The starting design is a 76-residue minibinder that sits against the UPF0102 protein A3B87_01350 from Candidatus Kuenenbacteria, with its second strand paired along a strand of the target.

Target sequence: MNKRDIGNEGEKIALDYLLNKGYESIKQNFYTRWGEIDLIVFDSKSRELVFVEVKTRSSNSFGNPEDAVDEYKLERLNKAADRYLQKYEYDGDYRFDCLAVEMDYATSKAKIRHLKNIG

Starting binder sequence: QSRRRSAILYLGGLSEEAKREFRRIFERALAEGLDPERHKALRRRFKRLAKEASKGRPVKVAVIEIDEEEFDPRAQ

A model of the two together, with the target as the first chain:
Amino acid sequence: MNKRDIGNEGEKIALDYLLNKGYESIKQNFYTRWGEIDLIVFDSKSRELVFVEVKTRSSNSFGNPEDAVDEYKLERLNKAADRYLQKYEYDGDYRFDCLAVEMDYATSKAKIRHLKNIG
Amino acid sequence: QSRRRSAILYLGGLSEEAKREFRRIFERALAEGLDPERHKALRRRFKRLAKEASKGRPVKVAVIEIDEEEFDPRAQ
């Protein structure tokens, strides 16, 4: 399985997980010149638009997920989100989250770490 | 098997030891009913540790919630 296929599978799992938790899917793979936003969902409980970075791994050496978030990536995510907010004229509350997805192919289950409000 | 924990998110090049020290201080303050984002003494300690670890570069320090669980995408 190549890196693109692993990433695509992780994004599907992340979206399915969020839908199962009651989030509404708004958009997938929103492209800007500063990068891509993997998922955009709505959290009806907090009434926030959520810009989601998905990190996928197929191995057991997944470190602390908070250590995988860096300032450069978050800056690019913020710029891409600003473009979305302007294009669709969204003026409500919003946040940034990260989902770290680790696939266990032996059991066909995934270990999810949902980091809320990283920005 | 869902678990929730709070973590301190550090951006920049902080060492693992500095991150653990920030977390210990922060979690103790929360357990004692203090707001670490508002407390002057805690902010000074955060700033000092971040400056030492980042060699003076600015870092963002935030509290985040992390939900951890096993998810079976086929069970839906």

Binder residues E65, D67, E69 and F71 form backbone hydrogen bonds with target residues K116, H114, I112 and A110, respectively. The end of this binder strand also meets the target helix bearing I13, Y17 and K21, while the binder's first strand lies near target E66 and V69. All structures and binding changes here are computed rather than measured, and reflect how a predictive model judges each interface. Each variant is made from the best design so far, called the baseline, and compared with it.

E65L edits a second-strand glutamate whose contact with the target is its backbone hydrogen bond to K116. The E65L form of the binder is predicted to grip the target far more tightly, and it becomes the baseline. Leucine keeps the hydrogen bond and also rests against K116, probably because its nonpolar side chain suits the hydrocarbon stem of the lysine. The first strand's contacts shift too, which may contribute: binder I8 gains target P65, while binder L9 loses target E66 and I118.

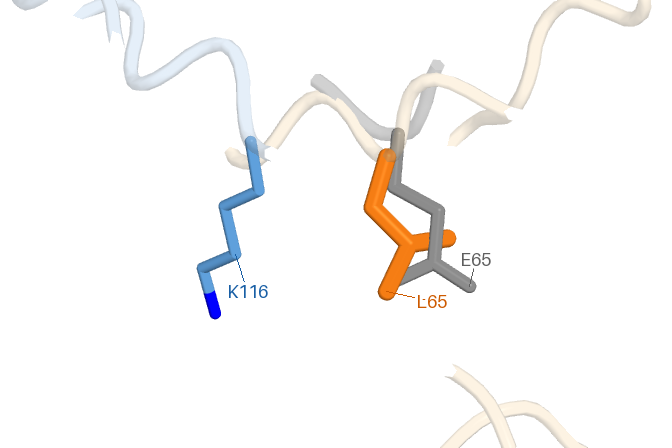
Binder edit E65L beside target K116, with the old side chain in gray, the new one in orange and target residues in blue. In every panel, a dashed line is a polar contact in that particular model; some don't hold up in repeat predictions, and the text doesn't count them.

E70V replaces a second-strand glutamate that lies against target K109 and forms a salt bridge with it. The predicted change in binding is negligible, so the baseline stays. Valine still touches K109 but cannot pair with its charge, which suggests that the salt bridge adds little.

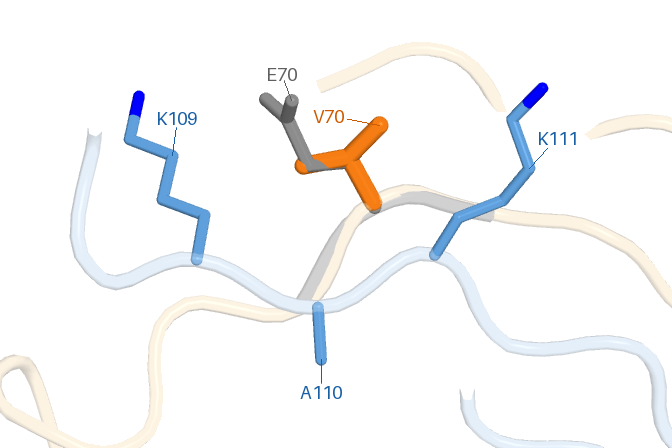
E70V with target K109, A110 and K111.

H39M changes a histidine in the binder's second helix that leans on target K116. The prediction is that it does little to binding, and the edit is not kept. Methionine finds no lasting contact, and binder P36 and K40 lose touch with target K45 and S46, respectively. These contacts from the helix appear dispensable.

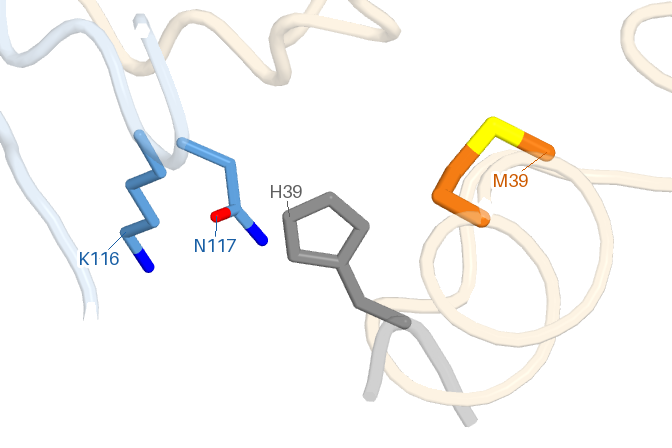
H39M with target K116 and N117.

E69D shortens a second-strand glutamate that packs against and hydrogen bonds to target Y17, forms a salt bridge with target K21 and pairs with the backbone of target I112. Computed binding is essentially unaltered, and the baseline keeps E69. Aspartate makes all the same contacts, so a shorter acidic side chain seems able to do the same job.

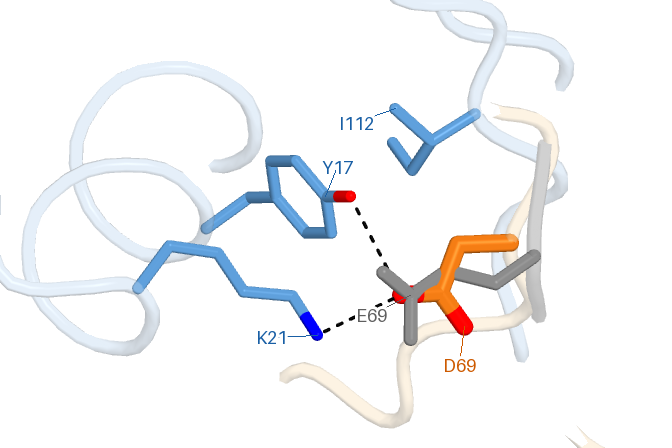
E69D with target Y17, K21 and I112.

F71G removes the ring at the end of the second strand, where phenylalanine nestles against target I13, D16, Y17 and N20 and bonds to the backbone of target A110. In the modelled complex, this variant binds far less favorably than the baseline and is set aside. It cannot be placed reliably on the target, so its contacts are unknown. The likely cause is lost packing against the target helix, perhaps compounded by the flexibility of glycine.

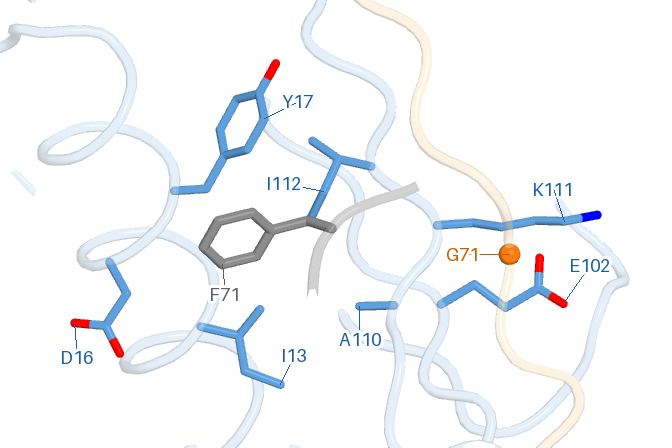
F71G laid onto the baseline's pose, with target residues including I13, D16, Y17 and A110.

A31E puts a charge in the binder's first helix, at an alanine with no regular target contact. With A31E, the predicted association seems to hold, and the baseline is unchanged. Glutamate finds no partner either, presumably because the position lies away from the interface.

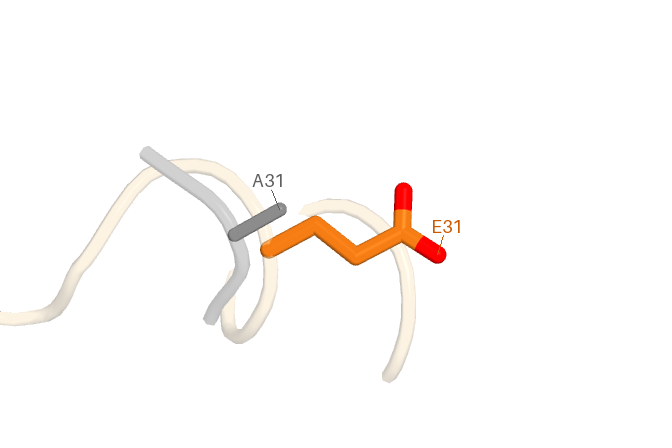
A31E, with no target residue near enough to draw.

E68K reverses the charge of a second-strand glutamate that lies along target R113 and forms a salt bridge with it. This form is expected to grip the target about as tightly as the baseline and is not carried forward. Lysine loses the salt bridge yet stays against R113, so charge pairing seems to matter little here, possibly because water screens it.

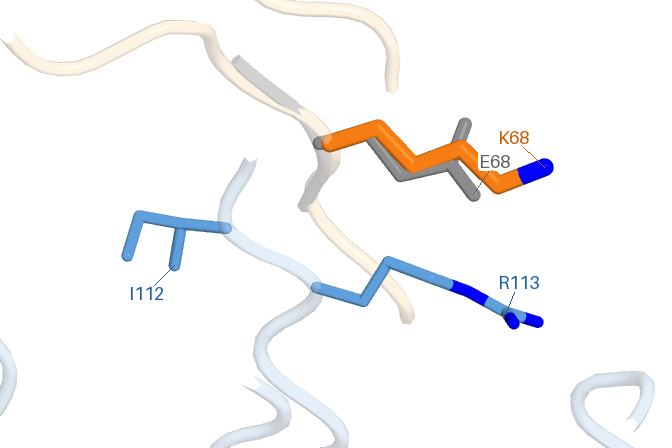
E68K with target I112 and R113.

V63A trims a second-strand valine whose backbone hydrogen bonds to target N117. The modelled change in binding is close to none, and valine stays. Alanine preserves the bond, as is reasonable for a contact that does not use the binder's side chain.

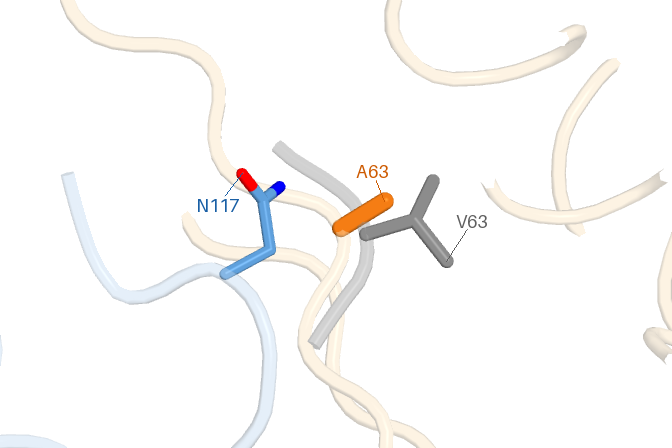
V63A with target N117.

A62I enlarges a second-strand alanine that has no consistent contact with the target. The prediction is that it enhances binding, and A62I joins E65L in the baseline. Isoleucine only grazes target N117, I118 and G119. Elsewhere, binder Y10 gains packing against target P65 as binder I66 loses it, and binder K60 gains a salt bridge with target E71. The larger, branched side chain may help seat the strand, though its own light contacts do not readily explain the gain.

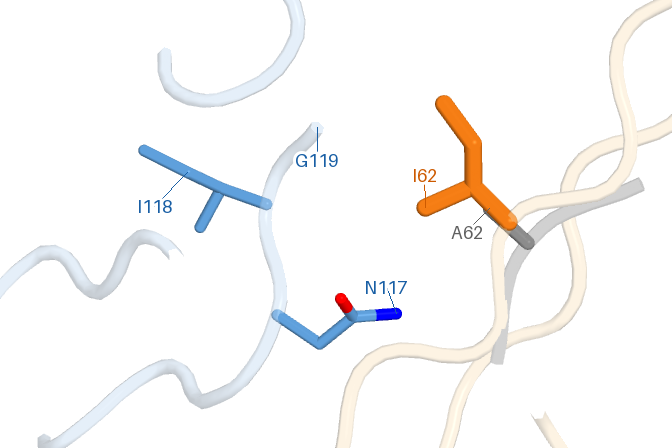
A62I with target N117, I118 and G119.

P36D replaces a proline in the second helix that touches target K45. Binding is computed to be about the same, so the baseline keeps proline. Aspartate forms a salt bridge with target K116 instead. Binder I62 settles against target I118, while binder R74 loses its hydrogen bond to the backbone of target T107. These gains and losses may offset one another, or each may be minor.

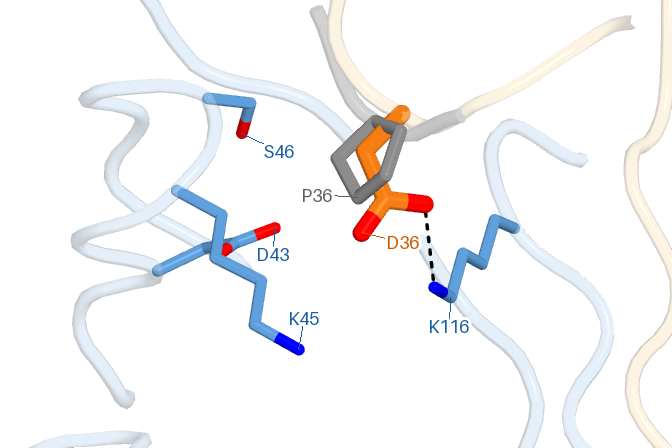
P36D with target D43, K45, S46 and K116.

E69Y puts an aromatic ring in place of the glutamate that engages target Y17, K21 and the backbone of I112. In the predicted complex, the variant binds far less favorably than the baseline and is dropped. No dependable pose emerges from which to read new contacts. Since aspartate is tolerated here, the likely problem is loss of the acidic group beside Y17 and K21, the bulk of tyrosine, or both.

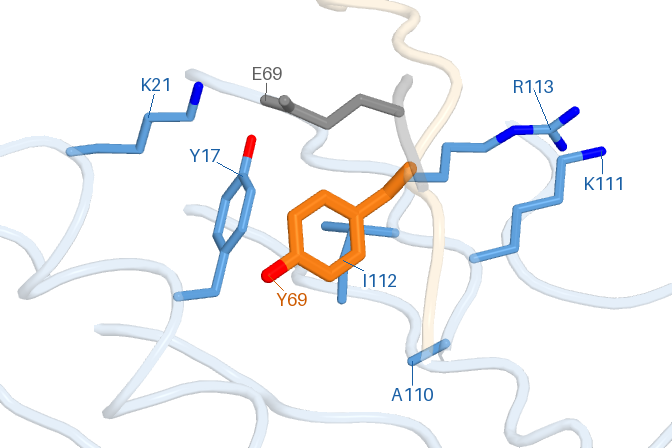
E69Y laid onto the baseline's pose, with target residues including Y17, K21 and I112.

K60R exchanges the second-strand lysine that forms a salt bridge with target E71. With this edit, the modelled association appears steady, and lysine is retained. Arginine gives up the salt bridge to lie against target V69 and hydrogen bond to its backbone, and binder R74 loses its bond to target T107. The new contacts may simply stand in for the old ones.

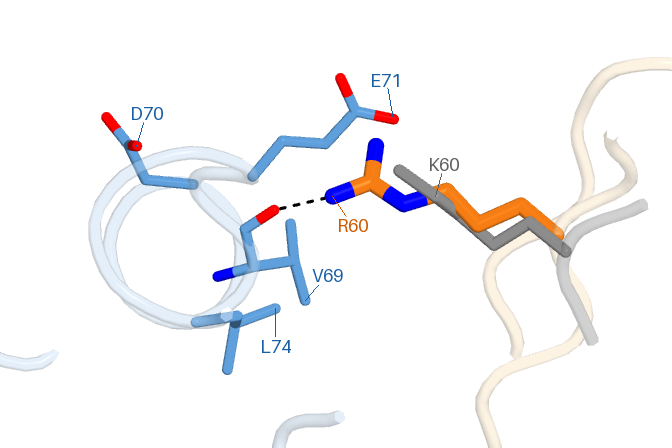
K60R with target V69, D70, E71 and L74.

F71L substitutes a smaller nonpolar side chain for the phenylalanine, which in this baseline touches target I13, D16, Y17, N20 and I112 and pairs with the backbone of A110. The F71L form is predicted to grip the target less tightly and is not kept. The binder adopts a different pose, with its L71 resting on target L115 and making backbone hydrogen bonds to target H114 and K116. Together with F71G, this suggests that the ring's broad fit against the target helix holds the paired strands in register.

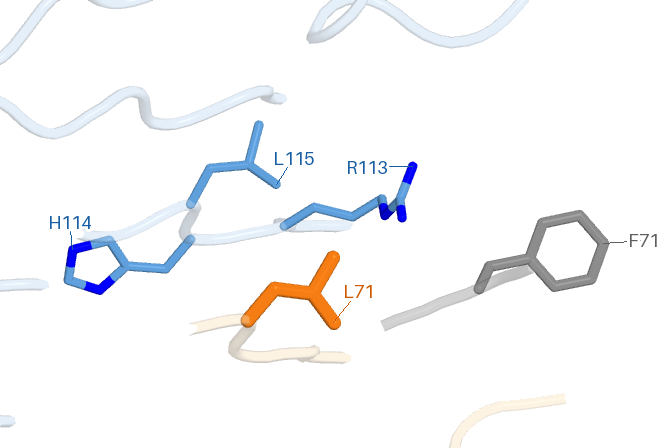
F71L with target R113, H114 and L115, the old binder laid onto the new pose.

D67G removes a second-strand side chain that forms a salt bridge with target K116, at a position paired with the backbone of target H114. The computed change in binding is negligible, and the baseline stands. Glycine keeps the backbone bond without the salt bridge, while binder I66 and P73 lose their packing against target L115 and I13, respectively. The backbone seems to supply what matters at this position.

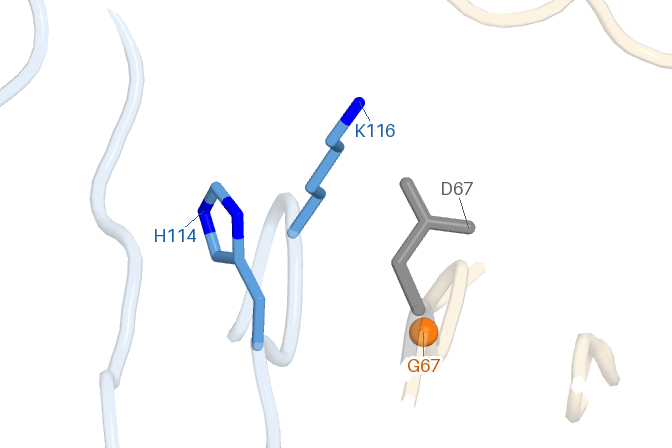
D67G with target H114 and K116.

I8Q places a polar side chain in the first strand, where isoleucine sits against target P65. The predicted effect on binding is about nil, so isoleucine stays. Glutamine only brushes target E66, and the salt bridge between binder K60 and target E71 disappears. Neither that bridge nor the isoleucine's packing appears essential.

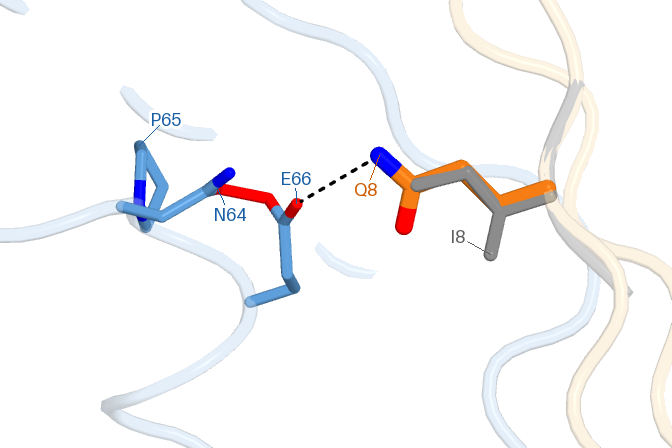
I8Q with target N64, P65 and E66.

V63T swaps the valine whose backbone bonds to target N117 for a polar residue of similar shape. With V63T, the computed association seems to hold, and the edit is not adopted. The backbone bond persists, although binder H39, I66 and R74 lose contacts with target K116, L115 and T107, respectively. As with alanine, the side chain's identity seems to count for little.

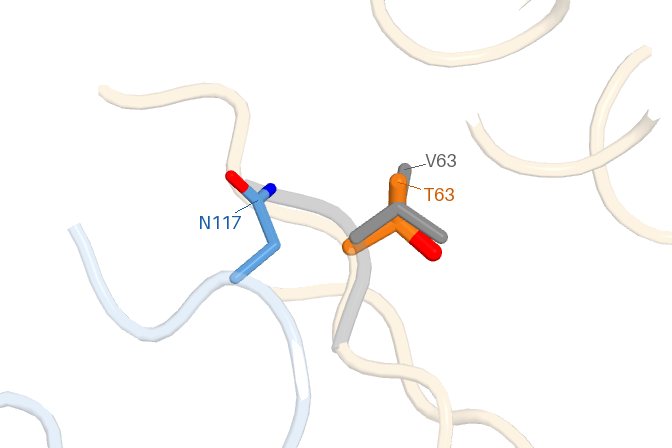
V63T with target N117.

The best design overall is A62I/E65L. Its interface is modelled with confidence, and it is predicted to bind far better than the start.

Final binder sequence: QSRRRSAILYLGGLSEEAKREFRRIFERALAEGLDPERHKALRRRFKRLAKEASKGRPVKVIVILIDEEEFDPRAQ

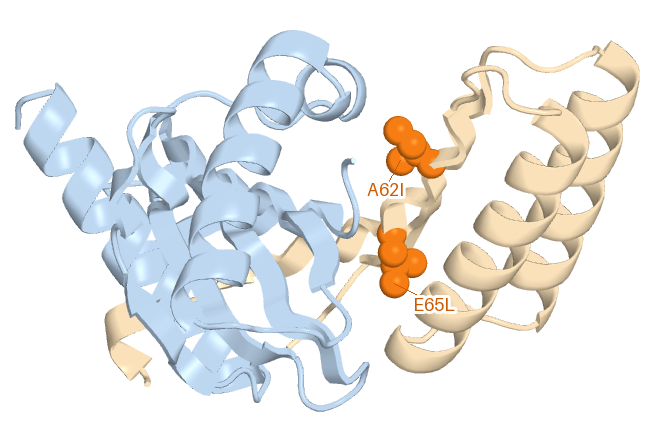
The whole final complex, with the target in pale blue, the binder in pale orange and the side chains that differ from the start as orange spheres.

For this target, the predictions favor a binder strand that pairs with the target backbone from A110 to K116 and is anchored against the neighboring helix by binder positions 69 and 71. At 71 they favor phenylalanine, spread over target I13, D16, Y17 and N20. At 69 they favor an acidic side chain, glutamate or aspartate, facing target Y17 and K21. Earlier in the binder strand they favor nonpolar side chains: above all leucine at 65, against target K116, and also isoleucine at 62, whose benefit may be indirect.

The edits to avoid are those that shrink binder F71, even to leucine, or put a bulky neutral residue such as tyrosine at 69. The salt bridges from binder positions 60, 67, 68 and 70 can each be given up at little predicted cost, though their combined loss is untested. Binder positions 8, 31, 36, 39 and 63 accept the replacements tried, with no clear predicted gain.